Scientist: The target is the SgrAlc control protein from Pseudomonadota: MGPTSNFGPVIRSLRQRQRWSQERLAELANLNRTYVGEIERGDVVPSLLTAHKLAVALQTPLSVLIARCEHRATACGSGKPAGN

The starting nanobody is: QVQLVESGGGSVQAGGSLRLSCAASGRTSSIYTMAWFRQAPGKERENVAVIALDLNRTYYAESVKGRFTISRDNAKNTVYLQMNSLKPEDTAVYYCAATNDEYATIYRPSSYQYWGQGTQVTVSS

Modelled complex:
Amino acid sequence: MGPTSNFGPVIRSLRQRQRWSQERLAELANLNRTYVGEIERGDVVPSLLTAHKLAVALQTPLSVLIARCEHRATACGSGKPAGN
Amino acid sequence: QVQLVESGGGSVQAGGSLRLSCAASGRTSSIYTMAWFRQAPGKERENVAVIALDLNRTYYAESVKGRFTISRDNAKNTVYLQMNSLKPEDTAVYYCAATNDEYATIYRPSSYQYWGQGTQVTVSS
């Protein structure tokens, strides 16, 4: 899904605005630090439950995070233009 | 570059209502989110309500849900906080805040760059 492919960069952006390390975010979200890193890099697609834990830790509603992901997916368009 | 001016504060008996206004001026087209925060004496500033302008969505602190409503007047660059069923615990200085950062953590005061000077709300029992 488009929103999940952009979720990592959105999470990273919010975390960096708070000047938190990945370890700090992982602690607040009750997640493994390595897993947070994988999510932020886009190496894994988190479950809805994991996405919710991240939203709570970041003090931002999941609906806002998803809307930001959808905006990025729309702005970026497809990764491959059709035959042009 | 953005100025925020609050108005509408004052004193009211418990159970009463007040409507706060926050007029924004300057480069307001770059603002993603506006919010109301409040600070009681000896306490930290806390989020009351948020309006994500680009998403047209509103969010509320649990302590005010059902009693307070944040709204905006698109034509006047003004955000309102309608406060009903006021309690003495709502006594605080209320601040309007705004951010031009799409990736702000919307409940945290540190994520907001623009602040009004505050308006006092006092609720007597």

Colleague: All the structures and binding effects here come from computer predictions, not laboratory measurements.

Scientist: Does changing the binder's Ile106 to Leu compromise binding relative to the starting design?

Colleague: No, the two are predicted to be about equal, so Ile stays. In CDR3, it rests against the target's Pro61 and hydrogen-bonds through its backbone to Thr60. Leucine's placement is uncertain, but its similar size and hydrophobicity may make it a fair substitute.

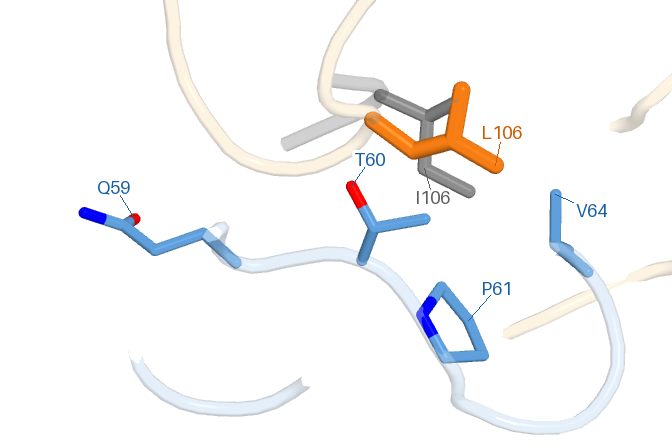
Ile106 to Leu, with the old side chain gray, the new one orange, and target residues Gln59, Thr60, Pro61 and Val64 blue. Dashes in these pictures mark polar contacts in a single prediction; the text counts only contacts that most of the models share.

Scientist: What does Asp54 to Glu, in CDR2, do to binding?

Colleague: It impairs predicted binding. Asp54 forms a salt bridge with the target's Arg68. Glutamate keeps the charge, so its extra length may be the problem, though the mutant has no reliable structure to confirm that.

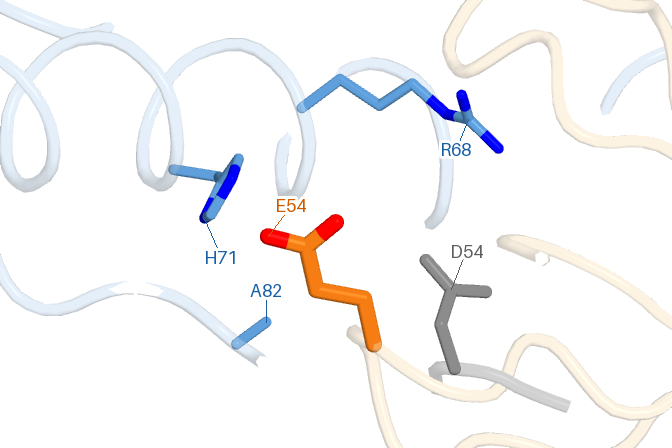
Asp54 to Glu, with target residues Arg68 and His71.

Scientist: Where does the CDR3 mutant Thr105 to Tyr stand?

Colleague: Behind the starting design in the predictions. Thr105 nestles against the target's Leu14, Gln18 and Leu58, with a hydrogen bond to Gln18. The new contacts are unclear, but I suspect an aromatic ring needs too much room.

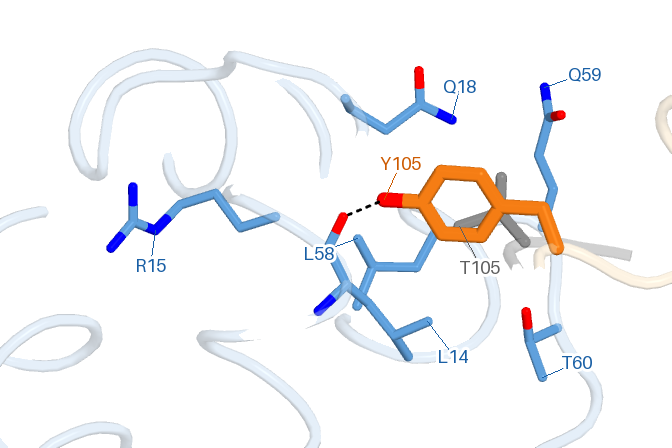
Thr105 to Tyr, with target residues Leu14, Gln18 and Leu58.

Scientist: Which way does binding move with Leu55 to Glu, in CDR2?

Colleague: Downward, as modelled. Leu55 lies against Val64, Ala67 and Arg68 on a target helix. Glutamate can't be placed with confidence, but its charge probably suits that largely nonpolar patch poorly, despite the nearby arginine.

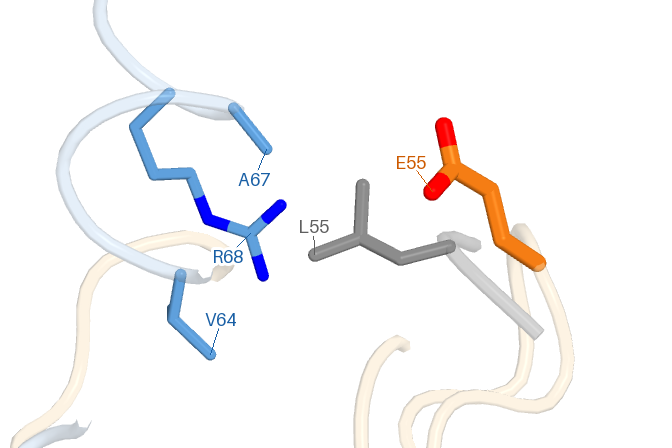
Leu55 to Glu, overlaid on the earlier design's pose, with target residues Val64, Ala67 and Arg68.

Scientist: Does the binder's Thr105 to Phe compromise binding?

Colleague: Yes, it is predicted to, and its pose is unsettled. Phenylalanine lacks tyrosine's hydroxyl yet also loses ground, which suggests that the ring itself fits badly beside the target's Leu14 and Leu58.

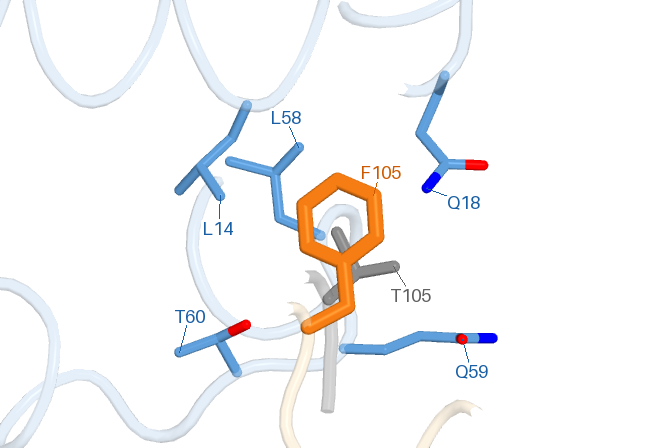
Thr105 to Phe, with target residues Leu14, Gln18 and Leu58.

Scientist: Explain what Thr33 to Gln does in CDR1.

Colleague: It weakens computed binding. Thr33 only grazes the target's Arg68, and there is no dependable picture of the glutamine, so the contacts don't explain the loss.

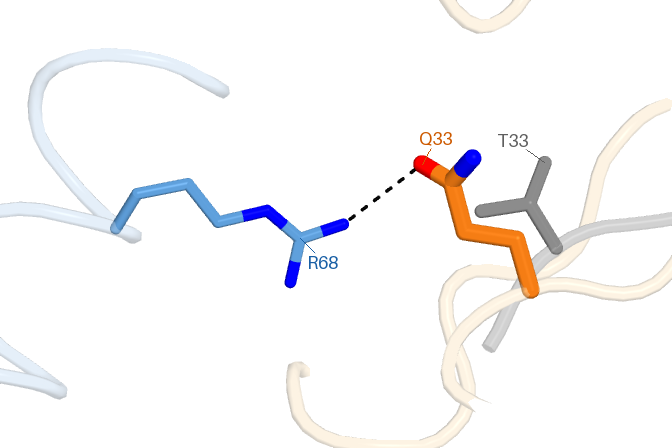
Thr33 to Gln, with target residue Arg68.

Scientist: Where does Tyr107 to Arg, in CDR3, leave the binder?

Colleague: Behind in predicted binding, so the starting sequence is still the best design so far. Tyr107 leans on the target's Gln59 and Pro61, and its backbone hydrogen-bonds to that of Gln59. Arginine's position is uncertain. It could in principle keep the backbone bond, so losing the ring's flat packing surface is a plausible cause.

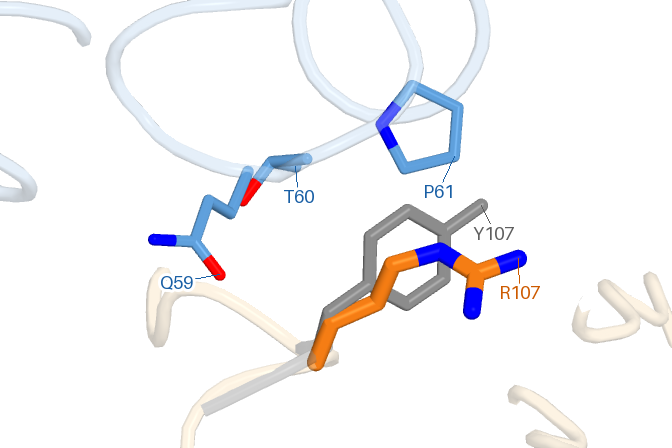
Tyr107 to Arg, overlaid on the earlier design's pose, with target residues Gln59, Thr60 and Pro61.

Scientist: In which direction does Ala52 to Val, in CDR2, move binding?

Colleague: Upward: predicted binding improves, and Val52 is carried forward. Alanine makes no consistent contact with the target, whereas valine just reaches the target's Val64 and Arg68. Its extra methyl groups may fill a little empty space, though such light contact is only a partial explanation.

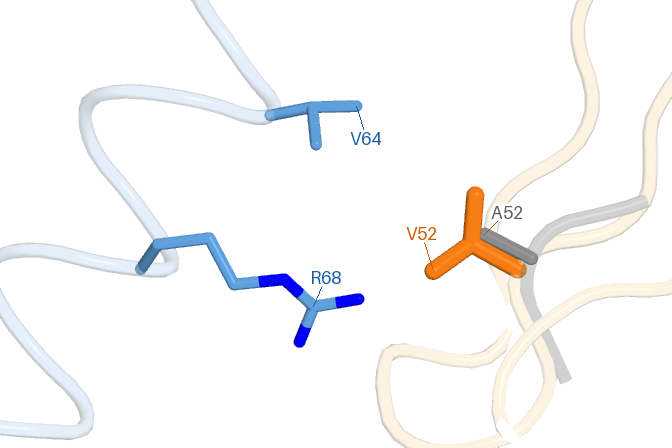
Ala52 to Val, with target residues Val64 and Arg68.

Scientist: With Val52 in the binder, does Thr105 to Arg compromise binding?

Colleague: Yes, severely, according to the prediction. No trustworthy pose emerges, but a long, charged side chain probably can't be accommodated where threonine meets the target's Leu14 and Leu58.

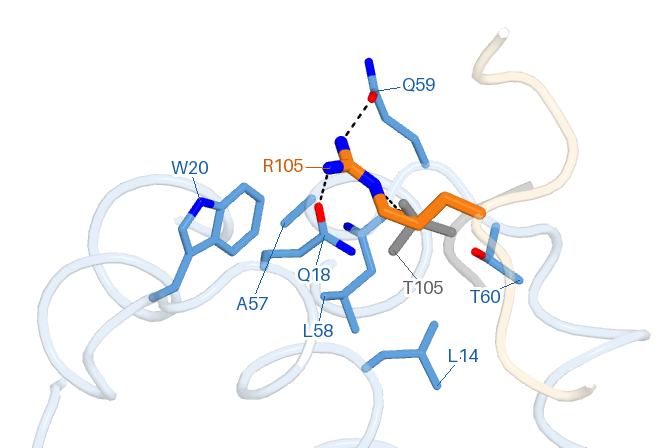
Thr105 to Arg, with target residues Leu14, Gln18, Trp20 and Leu58.

Scientist: What does Thr105 to Asp do at that same binder position?

Colleague: It greatly impairs modelled binding and leaves the pose in doubt. Aspartate is close to threonine in size, so bulk is unlikely to be the only constraint. Shielding a charge from water beside the target's leucines is probably costly too.

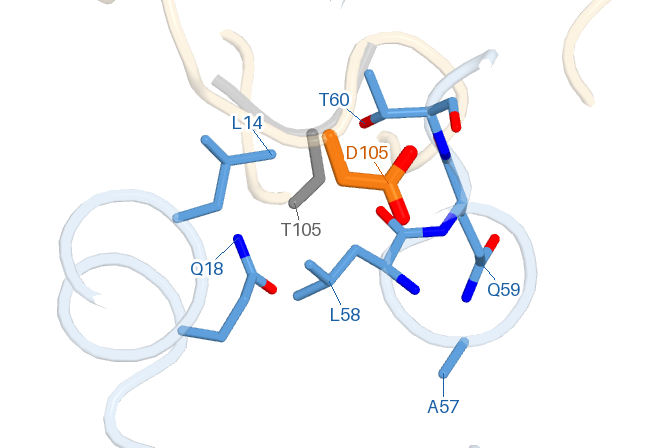
Thr105 to Asp, overlaid on the earlier design's pose, with target residues Leu14, Gln18 and Leu58.

Scientist: How does the CDR1 mutant Tyr32 to Ile compare with the best design so far?

Colleague: It comes out ahead in predicted binding, so Ile32 is kept alongside Val52. Both tyrosine and isoleucine merely brush the target's Arg68, so the contacts leave this gain unexplained.

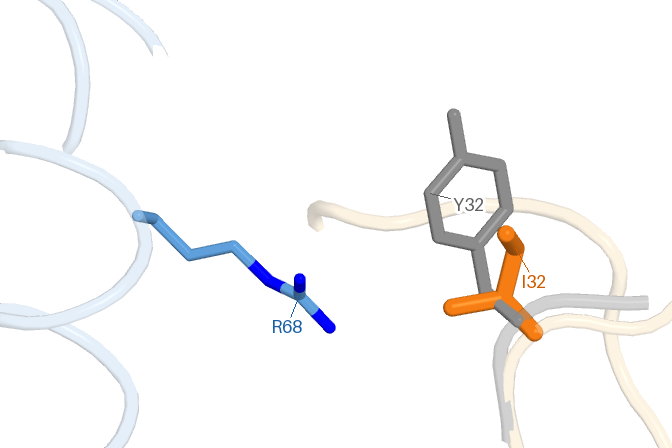
Tyr32 to Ile, with target residue Arg68.

Scientist: Which way does binding go with Tyr103 to Glu, in CDR3?

Colleague: Sharply downward in the prediction. Tyr103 spreads across Val10, Ser13, Leu14 and Arg17 on a target helix and hydrogen-bonds to the target's Arg72. Glutamate's contacts are unresolved, but any attraction to those arginines apparently can't replace the ring's broad packing.

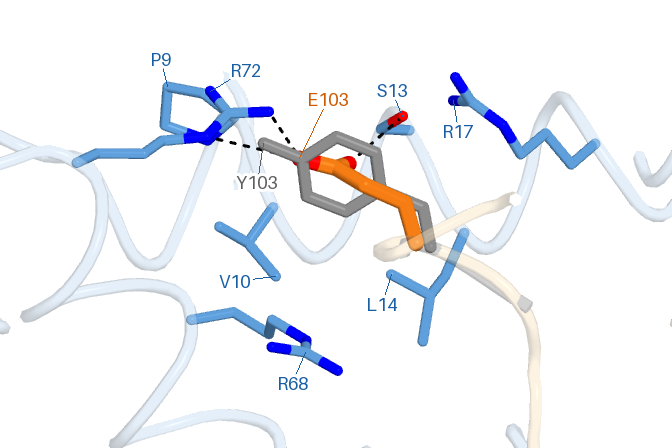
Tyr103 to Glu, with target residues Val10, Ser13, Leu14, Arg17 and Arg72.

Scientist: Does Tyr107 to Arg compromise binding now that the binder carries Ile32 and Val52?

Colleague: Yes, and here the predicted loss is large, again without a reliable pose. The gains elsewhere don't seem to make the ring against the target's Gln59 and Pro61 dispensable.

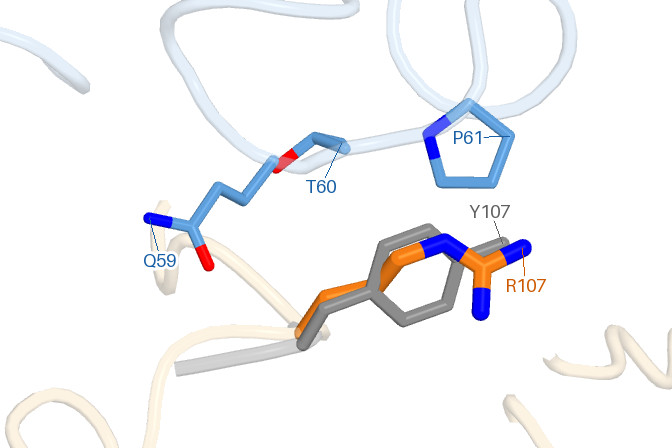
Tyr107 to Arg, with target residues Gln59, Thr60 and Pro61.

Scientist: Explain what the binder's Tyr103 to Gln does.

Colleague: It strongly impairs expected binding. Its placement is uncertain, but glutamine is neutral, so glutamate's charge is unlikely to be the whole problem here. Both replacements remove the aromatic surface that covers the target's Val10 and Leu14, which is the likelier shared cause.

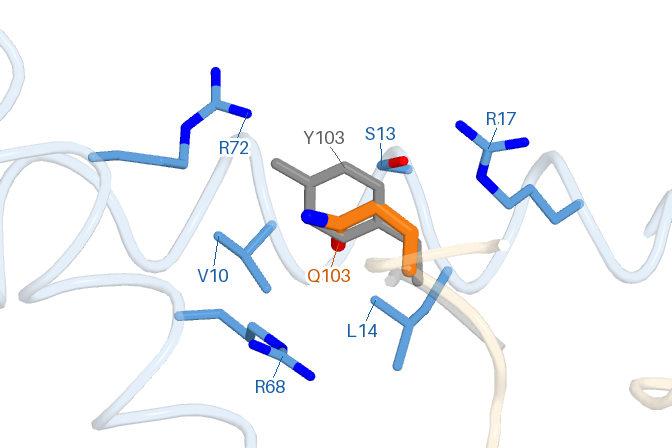
Tyr103 to Gln, with target residues Val10, Ser13, Leu14, Arg17 and Arg72.

Scientist: Where does the binder's Thr105 to Ser mutant stand?

Colleague: Far ahead in predicted binding, and it becomes the best design so far. Serine gives up threonine's packing and its hydrogen bond to the target's Gln18, bonding instead to the backbone of the target's Leu58. Nearby, binder Tyr107 gains contact with target Thr60, while binder Ile106 loses its backbone hydrogen bond to that residue.

My inference is that dropping a methyl group while keeping the hydroxyl lets the loop settle more comfortably. A tight site that dislikes charge would also account for the Tyr, Phe, Arg and Asp results.

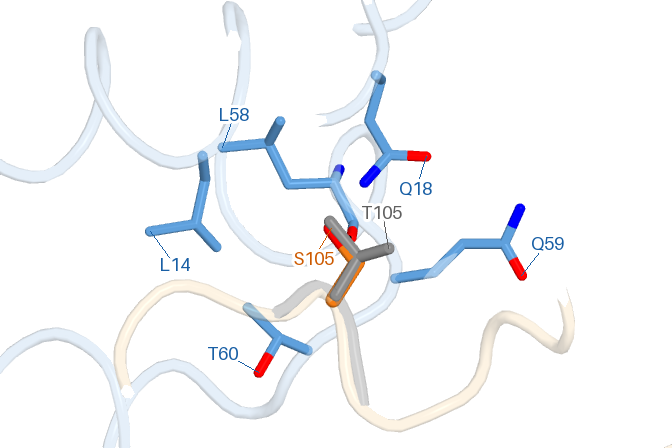
Thr105 to Ser, with target residues Leu14, Gln18, Leu58, Gln59 and Thr60.

Scientist: With Ser105 in the binder, which way does Ile106 to Pro move binding?

Colleague: Steeply downward, as computed, so Ile stays. In this design, Ile106 sits against the target's Thr60 and Pro61 and shares a backbone-to-backbone hydrogen bond with Gln59. Proline keeps the packing but loses the bond. Binder Tyr107 also loses its contact with target Thr60, while binder Ser105 picks up one with target Gln59. Proline has no backbone NH and restricts the chain's shape, which may disrupt the pairing. Leucine, tolerated here in the starting design, has an ordinary backbone.

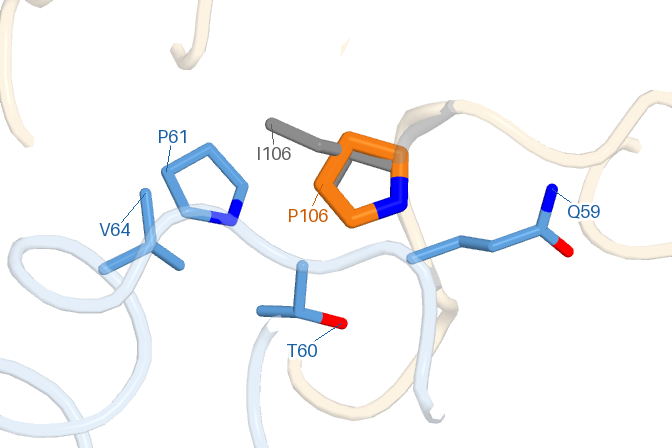
Ile106 to Pro, with target residues Gln59, Thr60, Pro61 and Val64.

Scientist: Which design is best overall?

Colleague: The one combining Tyr32 to Ile, Ala52 to Val and Thr105 to Ser. It is predicted to bind far better than the starting nanobody, with moderate confidence in the modelled interface.

Its sequence is: QVQLVESGGGSVQAGGSLRLSCAASGRTSSIITMAWFRQAPGKERENVAVIVLDLNRTYYAESVKGRFTISRDNAKNTVYLQMNSLKPEDTAVYYCAATNDEYASIYRPSSYQYWGQGTQVTVSS

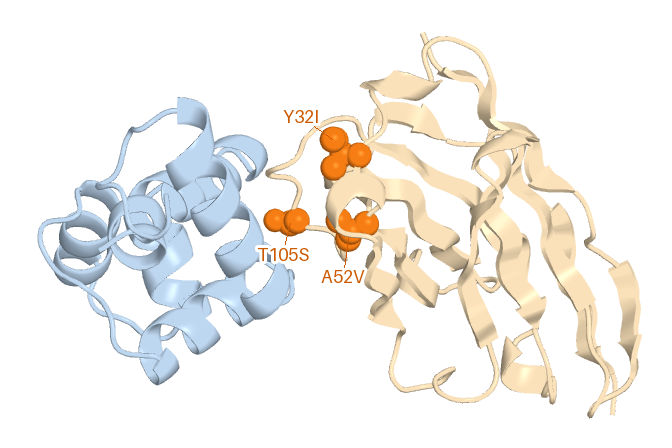
The whole final complex, with the target pale blue, the binder pale orange, and the side chains that differ from the start as orange spheres.

Scientist: So what does this target want from a binder?

Colleague: The predictions favor a CDR3 with tyrosine at 103, covering the target's helix from Val10 to Arg17, and tyrosine at 107, lying on the target's loop from Gln59 to Pro61. Between them, they favor a small, neutral hydrogen-bonding residue at 105, with serine the best of those tried, and an aliphatic residue such as isoleucine at 106. The binder's backbone at 106 and 107 then pairs with that of target Gln59.

In CDR2, they favor the short acid Asp54 opposite target Arg68, hydrophobic Leu55 on target Val64 and Ala67, and valine at 52. In CDR1, they prefer Ile32 and Thr33, for unclear reasons. The binder's Arg57, Tyr59, Asp101, Glu102 and Arg108 also make contacts, but no mutant tests them.

On the binder, the predictions argue against bulk or charge at 105, proline at 106, giving up the ring at 103 or 107, lengthening the acid at 54, and putting an acid at 55.